# Fitting a nanobody to a plasmid stabilization protein

The target is a bacterial plasmid stabilization protein. Its site spans helices, strands and loops, mixing hydrophobic and charged side chains.

Target sequence: MIQLVWTHTFARTARRFLKRTPHLRGEFEHTLRQLEEDPSHPKLRLHPLKGKLAGKHAVSLTYSHRIVLILALEDDQIILLDVGTHDQAYR

Starting nanobody: QVQLVESGGGLAKPGGSLRLSCVATGTISGEYIAGWYRQAPGKDRELVAEILSRSVTKYADSVKGRFTISRDDAKNAVYLQMSDLKSEDTAVYYCNIYVYRFRGGEIYDTDYWGQGTRVTVSS

Folding the sequences together gives this model.
């Protein structure tokens, strides 16, 4: 079982996401559970990021939203960095 | 309630070393991130180091290669090993623990701060 570590930024952007899109709360909770159980599950579409986000990964939450994260699987942990659309995921 | 007690500050010469310790009293309920911040007179508090997992740490550019953050969960302790100290490292250093919980679709989080320990680096 993978432990999810929430950063300050992730908590802030997650609150904003849930406030703006409350109908996606179920998807958000399911995606987090899937990360805990199997981060390689095909529906997550886990993929590395490039450029100034090199060394980080993303998983799909919806067609337009993603979760940005760091894999620390040697520690059985995933560090959650940000959630939102592509242009919002950095804040 | 959680209280953070910092220690290990003091006077050092340039090139010297100090080890800061932060011990949490009480029970930390949930997962947390730990860090060290500092504030020099007349300046804003800034992040020095943060430990996100056992293998994932983050440092301010000004301290990379000189400072090392670590934690000991059995002792509820967070440490900052400071080496090659410089005058610009003079500040009050604060321990931070950020605790979060996601439950029932709601996010609950709290920052805990120590009272600070002074580090002075001078000739």
């Amino acid at each position: 079982m993978i432990q999810l570590v929430w950063t300050h930024t992730f908590a802030r952007t997650a609150r904003r996401f849930l406030k703006r899109t409350p109908h996606l709360r179920g998807e958000f909770e399911h995606t987090l559970r899937q990360l805990e159980e199997d981060p390689s599950h095909p529906k997550l579409r886990l993929h590395p990021l490039k450029g100034k986000l090199a060394g980080k990964h993303a998983v799909s939450l919806t067609y337009s939203h993603r979760i940005v994260l760091i894999l620390a699987l040697e520690d059985d942990q995933i560090i959650l960095l940000d959630v939102g659309t592509h242009d919002q995921a950095y804040r | 309630q959680v209280q953070l007690v910092e220690s290990g500050g003091g006077l050092a010469k340039p090139g010297g070393s100090l080890r800061l310790s932060c011990v949490a009293t009480g029970t930390i309920s949930g997962e947390y991130i730990a860090g060290w911040y500092r504030q020099a007179p007349g300046k804003d508090r800034e992040l020095v180091a943060e430990i996100l997992s056992r293998s994932v740490t983050k440092y301010a550019d000004s301290v990379k290669g000189r400072f090392t953050i670590s934690r000991d969960d059995a002792k509820n302790a967070v440490y900052l090993q400071m080496s090659d100290l410089k005058s610009e490292d003079t500040a009050v250093y604060y321990c931070n623990i950020y605790v979060y919980r996601f439950r029932g679709g709601e996010i609950y989080d709290t920052d805990y701060w120590g009272q600070g320990t002074r580090v002075t680096v001078s000739s």

Every structure and change in binding here is computed rather than measured. Numbering runs sequentially along each chain, without an antibody scheme. Swaps are always in the binder, and the residues they contact are the target's. Each step is compared with the reference, the best design so far.

## Step 1

Binder E31, in CDR1, hydrogen-bonds to target Q3; S55, in CDR2, bonds to E74 and D75. Do E31K and S55T render the modelled binder less effective?

Prediction: No, more effective, and both swaps carry forward. K31 still rests against Q3, while T55 concentrates its contacts on D75. Removing an acid may suit the acidic edge of the site, but neither swap is tested alone.

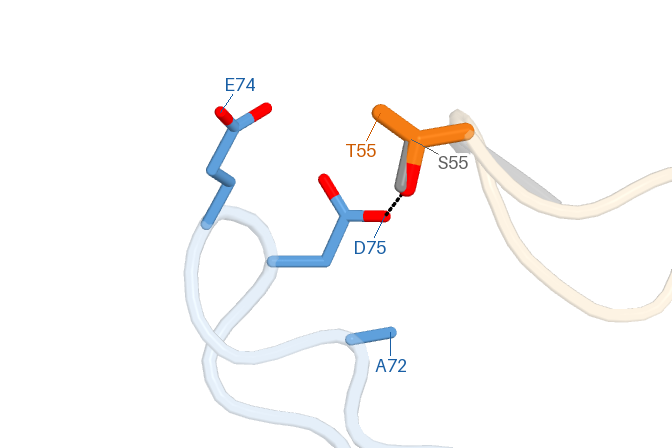
S55T beside target A72, E74 and D75, with the old side chain gray, the new orange and target residues blue. These views use one predicted model apiece and draw its polar contacts as dashes; some don't hold up in repeat predictions, and the text doesn't count them.

## Step 2

In CDR3, F102 nestles among target W6, F28, E29 and L32; Y108 grazes R15, with which D109 forms a salt bridge. Would ordering F102H, Y108F and D109F give a better predicted binder?

Prediction: No, a worse one. H102 bonds to E29 but leaves F28 and L32, F108 still grazes R15, and F109 lies against A11 and R15. The new contacts probably cannot repay the lost burial and charge pairing.

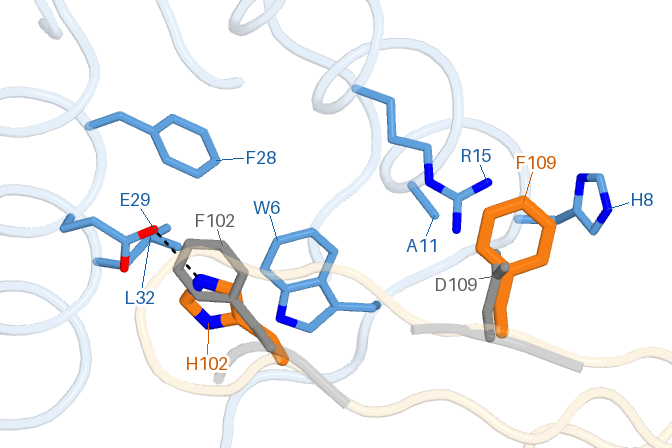
F102H and D109F with target W6, H8, A11, R15, F28, E29 and L32.

## Step 3

Binder K31 touches target Q3, and F102 occupies the pocket beside W6. Rank K31S with F102E against the reference: which is expected to bind more strongly?

Prediction: The reference, by far. S31 adds a bond to the L4 backbone, but E102 keeps only the W6 packing and sits near E29. An acid in a hydrophobic pocket, facing another acid, is the likely cost.

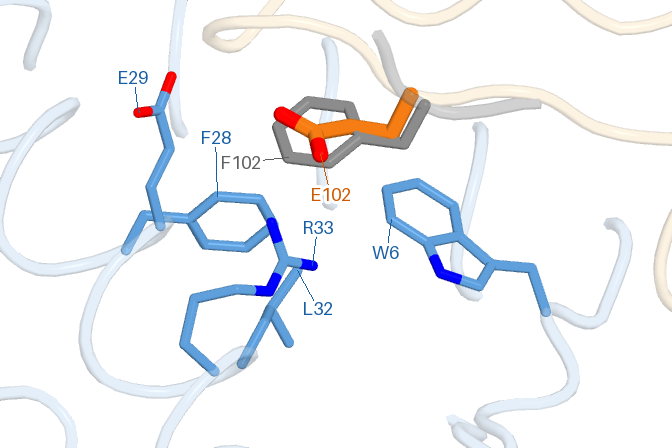
F102E with target W6, F28, E29, L32 and R33.

## Step 4

CDR2's R54 forms a salt bridge with target D75, and CDR3's Y98 leans on H8. Would R54K and Y98F strengthen the modelled grip?

Prediction: No, binding stays roughly where it was, and neither is kept. K54 holds D75 through a backbone hydrogen bond, while F98 touches T7, H8 and A11. Broader packing may offset the lost bridge.

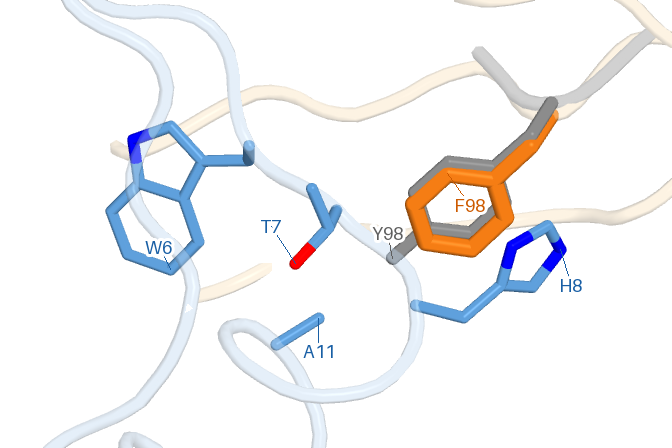
Y98F with target W6, T7, H8 and A11.

## Step 5

CDR2's L52 rests on target I79, and CDR3's E106 brushes R25. Is the L52D, E106Y variant predicted to bind more strongly?

Prediction: No, it appears to bind far more weakly. Its placement is too uncertain to assign contacts. One plausible cause is the cost of stripping water from an aspartate beside nonpolar I79.

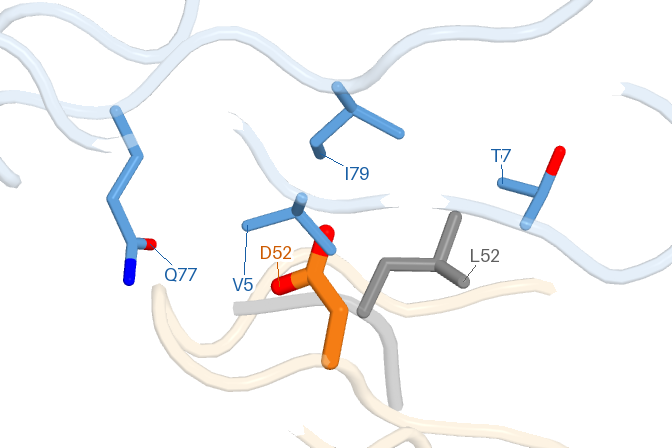
L52D, laid onto the reference pose, with target V5, T7, Q77 and I79.

## Step 6

Binder R54 and D109 pair with the opposite charges of target D75 and R15. Is computed binding lower or higher after R54T and D109G?

Prediction: Much lower. T54 only skims D75 and Q77, and G109 scarcely reaches R15. Losing both salt bridges probably explains the drop, though their shares are unknown.

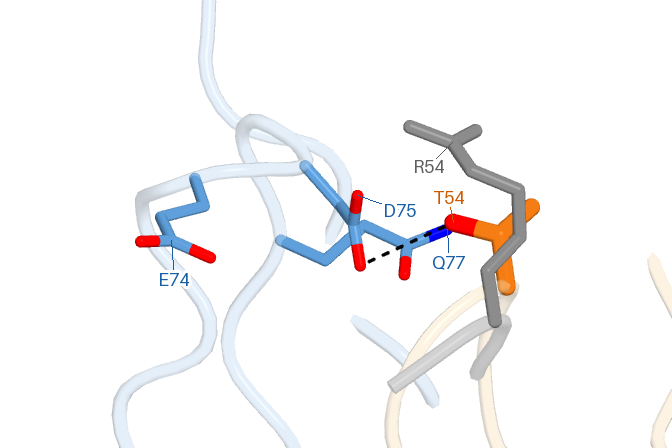
R54T with target E74, D75 and Q77.

## Step 7

CDR2's K58 has no lasting target contact, while D109 pairs with R15. Do K58Y and D109E render the modelled binder less effective?

Prediction: Yes, far less effective. Y58 also finds no steady partner and E109 keeps the salt bridge, so the contacts do not explain the loss.

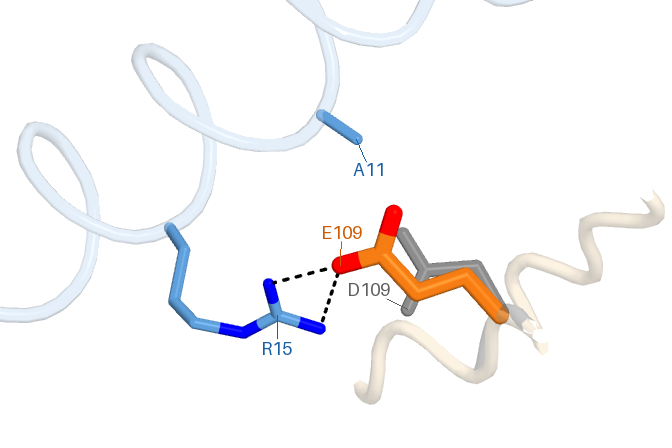
D109E with target A11 and R15.

## Step 8

CDR2's V56 sits against target I70 and I79. CDR3's Y100 covers V5 and W6 and bonds to the L4 backbone. Would ordering V56G and Y100H give a better predicted binder?

Prediction: No, a much worse one. H100 keeps the packing and bonds to the W6 backbone instead, but G56 loses both isoleucines. Uncovering that hydrophobic patch, and perhaps loosening the loop, likely contributes.

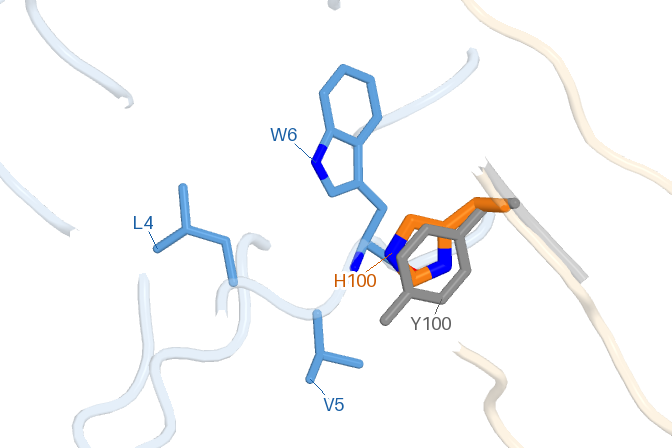
Y100H with target L4, V5 and W6.

## Step 9

Binder L52 contacts target I79, and Y98 contacts H8. Rank L52S with Y98T against the reference: which is expected to bind more strongly?

Prediction: The reference. T98 still meets H8, but S52 only brushes V5, T7 and I79, and binder S53 and T55 lose their bonds to D75. Small, polar serine may leave CDR2 poorly seated.

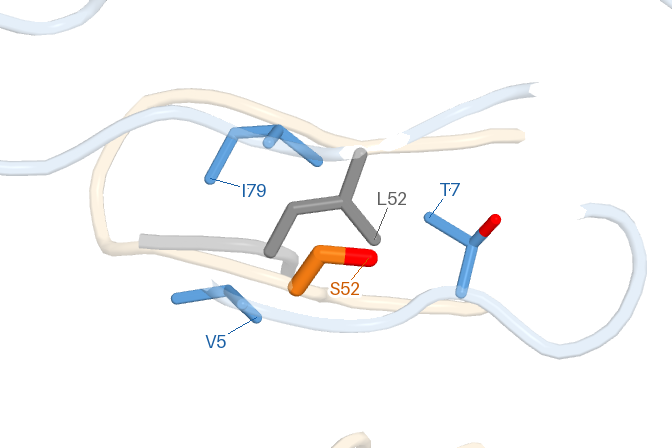
L52S with target V5, T7 and I79.

## Step 10

Binder T55 hydrogen-bonds to target D75, and F102 fills the W6 pocket. Would T55V and F102R strengthen the modelled grip?

Prediction: No, they weaken it greatly. No reliable pose emerges, leaving only chemical inference: valine lacks threonine's hydroxyl, and arginine brings charge to a largely nonpolar pocket.

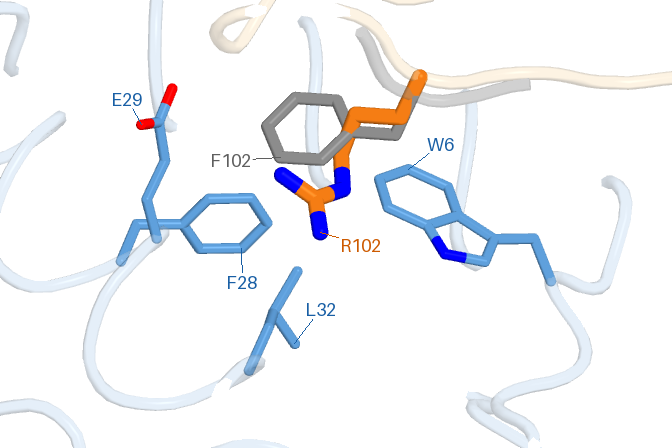
F102R with target W6, F28, E29 and L32.

## Step 11

Binder L52 and V56 share target I79. CDR3's I107 lies against W6, A14 and R15, with a backbone bond to R15. Is the L52M, V56Y, I107E variant predicted to bind more strongly?

Prediction: No, far more weakly. M52 keeps I79 and Y56 extends to L71 and A72, but CDR2 loses some bonds to D75. E107 trades its contacts for a salt bridge with R15. Lost hydrophobic cover and a disturbed CDR2 may both outweigh the gains.

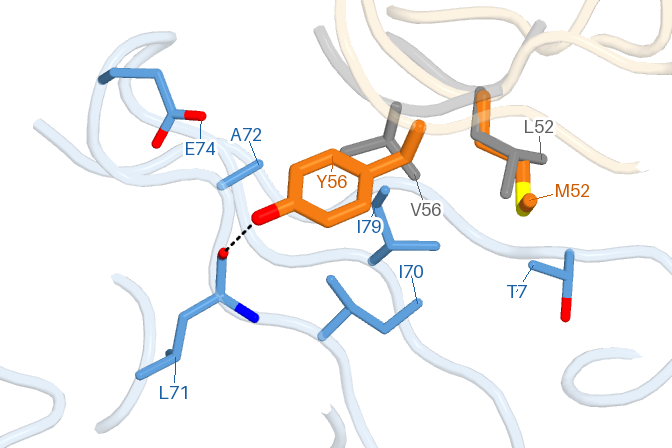
V56Y and L52M with target T7, I70, L71, A72, E74 and I79.

## Step 12

Binder L52 meets target I79, while F102 touches W6, F28, E29 and L32. Is computed binding lower or higher after L52I and F102Y?

Prediction: Lower. I52 retains I79. Y102 reaches L18 and bonds to E29 but leaves L32, and binder G105 loses its backbone bond to R25. Accommodating the hydroxyl may displace the loop, though branching at 52 could also matter.

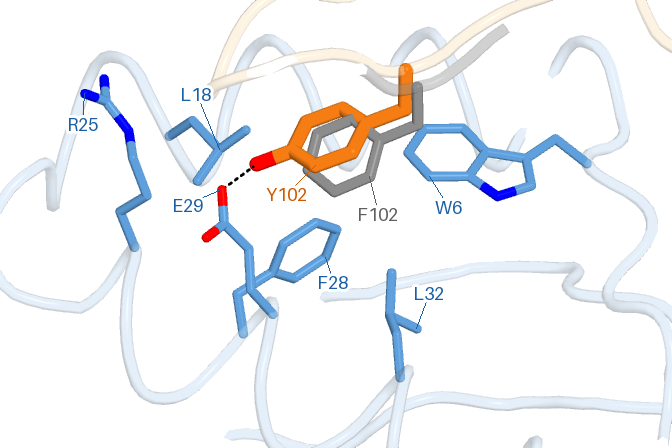
F102Y with target W6, L18, R25, F28, E29 and L32.

## Step 13

Binder T55 bonds to target D75, and V56 spans I70 and I79. Do T55Y and V56I render the modelled binder less effective?

Prediction: Yes, much less effective. Y55 touches D75 without bonding, I56 keeps only I79, and binder L52 slips from I79 to T7. The added bulk seems to push CDR2 out of place.

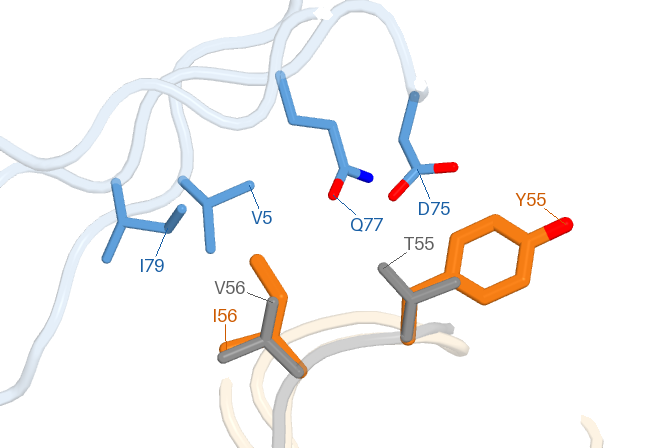
V56I and T55Y, with the old binder laid onto the new pose, beside target V5, D75, Q77 and I79.

## Step 14

Binder L52 touches target I79, T55 bonds to D75, and CDR3's V99 has no steady partner. Would ordering L52P, T55S and V99R give a better predicted binder?

Prediction: Yes, a better one, and all three carry forward. P52 keeps I79, S55 bonds to both E74 and D75, and R99 makes no lasting contact. Binder I33 and Y98 gain packing on T7, while binder D111 loses its bond to H8. Proline may stiffen CDR2 in a suitable shape, but the credit cannot be divided.

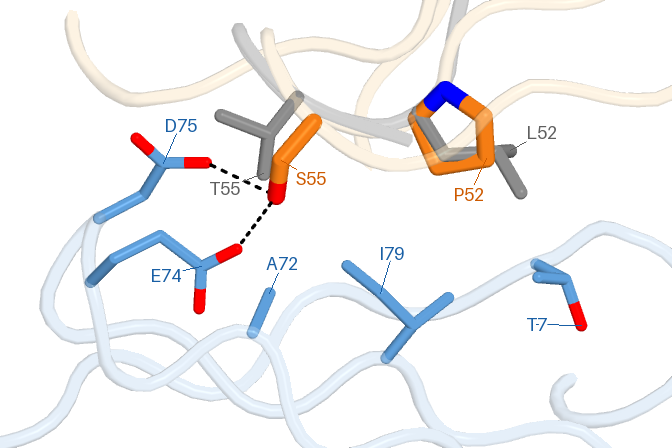
T55S and L52P with target T7, A72, E74, D75 and I79.

## Step 15

Binder K31 rests on target Q3; R99 and R103, in CDR3, lack steady contacts. Rank K31E, R99V and R103W together against the reference: which is expected to bind more strongly?

Prediction: The reference. E31 merely grazes Q3, V99 remains unengaged, and W103 skims E29 and R33. The pose shifts, parting binder P52 from I79. Each swap removes positive charge, so longer-range electrostatics may be involved.

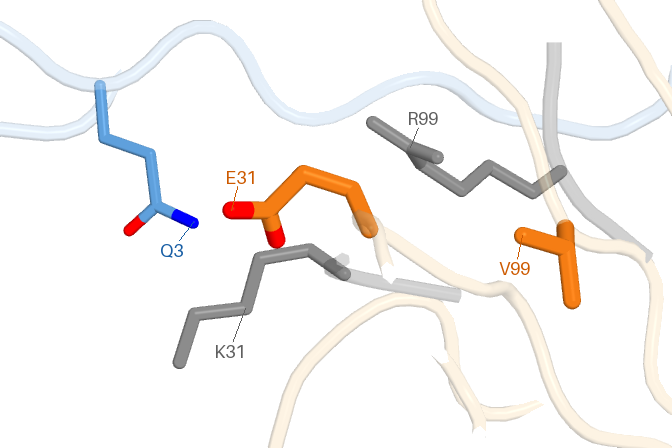
K31E and R99V, with the old binder laid onto the new pose, shown with target Q3.

## Step 16

In CDR1, G30 has no steady partner, and I33 lies on target V5 and T7. Would G30S and I33V strengthen the modelled grip?

Prediction: Yes, they strengthen it, and both join the reference. S30 hydrogen-bonds to Q3 and, through its backbone, to Q77. V33 only brushes V5 and W6, and CDR2 gives up some bonds to D75. The new CDR1 anchor may outweigh those losses, though a smaller residue 33 could also help.

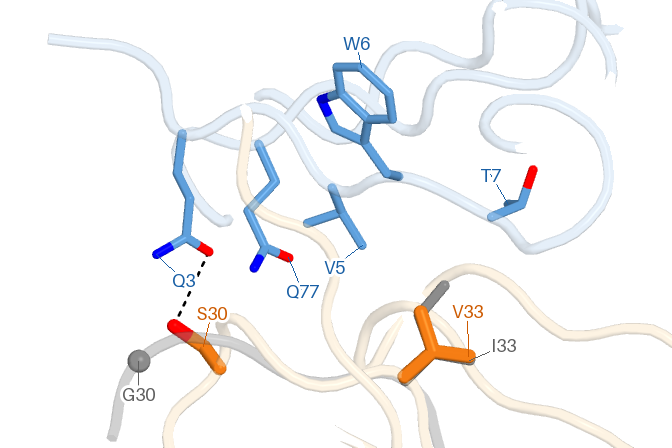
I33V and G30S with target Q3, V5, W6, T7 and Q77.

## Step 17

Binder V56 contacts target I70 and I79. Y100 now covers W6, T7, H8 and A11 and bonds to H8. Is the V56M, Y100P variant predicted to bind more strongly?

Prediction: No, far more weakly. M56 keeps both isoleucines, but P100 touches only W6. Losing the broad aromatic surface probably hurts, and proline may also bend CDR3.

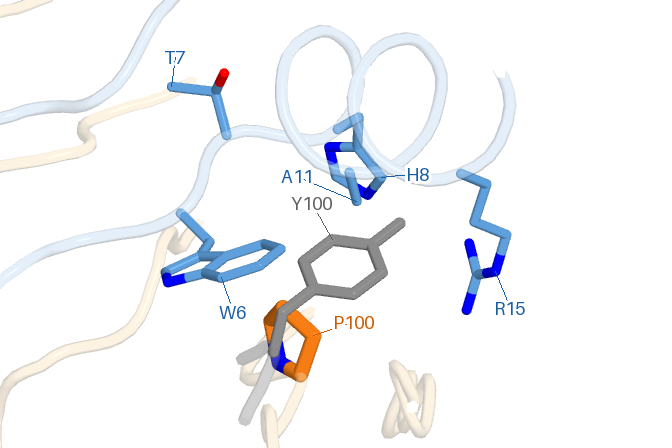
Y100P with target W6, T7, H8, A11 and R15.

## Step 18

Binder Y98 lies against target T7 and H8 and bonds to the H8 backbone; D109 pairs with R15. Is computed binding lower or higher after Y98H and D109E?

Prediction: Lower. H98 bonds to H8 but leaves T7, as does binder Y100, and E109 forms no salt bridge. Both variants carrying D109E fare worse, suggesting that length matters as well as charge, although neither isolates it.

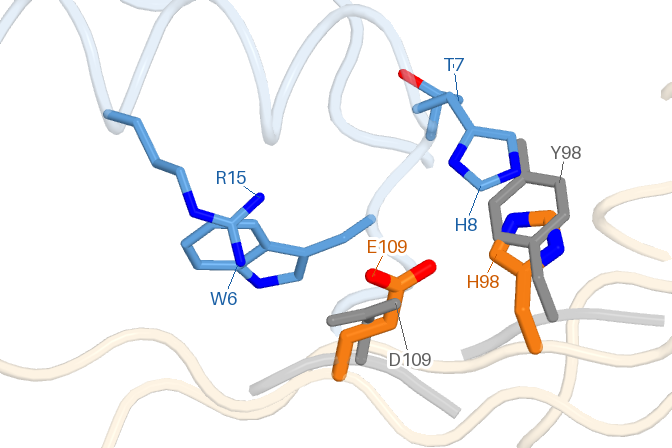
Y98H and D109E with target W6, T7, H8 and R15.

## Step 19

Binder K31 touches target Q3, and CDR2's S53 brushes A72, D75, Q77 and I79. Do K31L and S53N render the modelled binder less effective?

Prediction: No, about equally effective, so the reference stands. L31 keeps Q3, while N53 bonds to D75 and Q77 and touches I79. Binder S30 trades its Q3 bond for one to Q77. The new bonds may do little more than replace bonds to water.

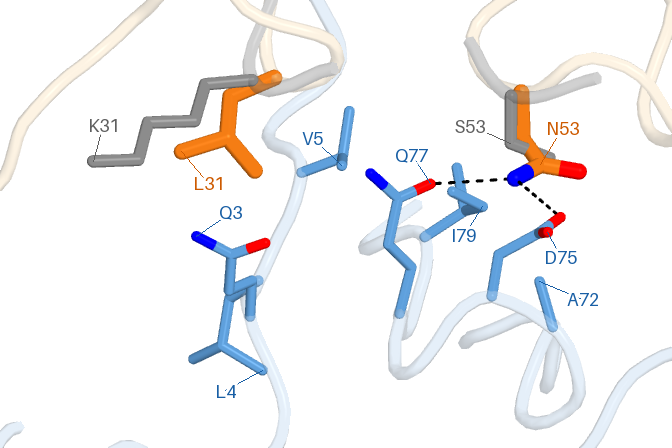
S53N and K31L with target Q3, L4, V5, A72, D75, Q77 and I79.

## What this target wants

The best design comes from step 16 and is predicted to bind far better than the start. It carries G30S, E31K, I33V, L52P and V99R, with position 55 back at serine.

Final sequence: QVQLVESGGGLAKPGGSLRLSCVATGTISSKYVAGWYRQAPGKDRELVAEIPSRSVTKYADSVKGRFTISRDDAKNAVYLQMSDLKSEDTAVYYCNIYRYRFRGGEIYDTDYWGQGTRVTVSS

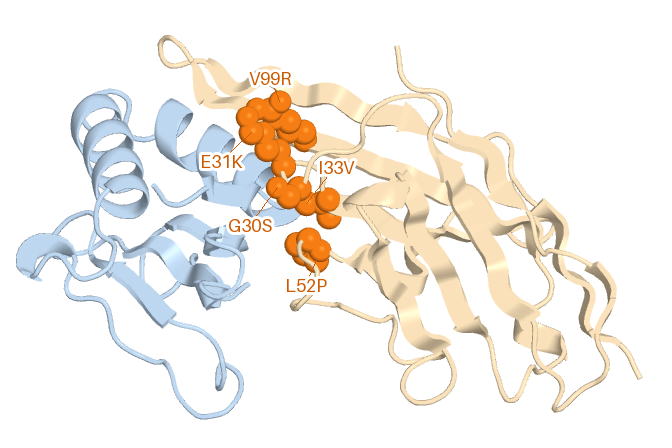
The final complex, target pale blue and binder pale orange, with side chains that differ from the start as orange spheres.

Because swaps always come in groups, these preferences are inferences. In CDR3, the predictions favor a hydrophobic clasp around target W6: tyrosine at 100, phenylalanine at 102 and isoleucine at 107. Tyrosine or phenylalanine at 98 covers target T7 and H8, and aspartate at 109 pairs with R15.

In CDR2, they favor compact nonpolar residues, P52 and V56, over the target's I70 and I79 patch, with a positive residue at 54 and a small hydroxyl-bearing one at 55 facing D75. In CDR1, they favor S30 bonding to target Q3 and Q77, accompanied by valine at 33 and a non-acidic residue at 31.

They disfavor polar or charged groups at 52, 102 and 107, extra bulk at 55 and 56, stripping away the packing at 56 or 100, and replacing D109. An added hydrogen bond or salt bridge is not expected to make up for abandoning the hydrophobic contacts around W6.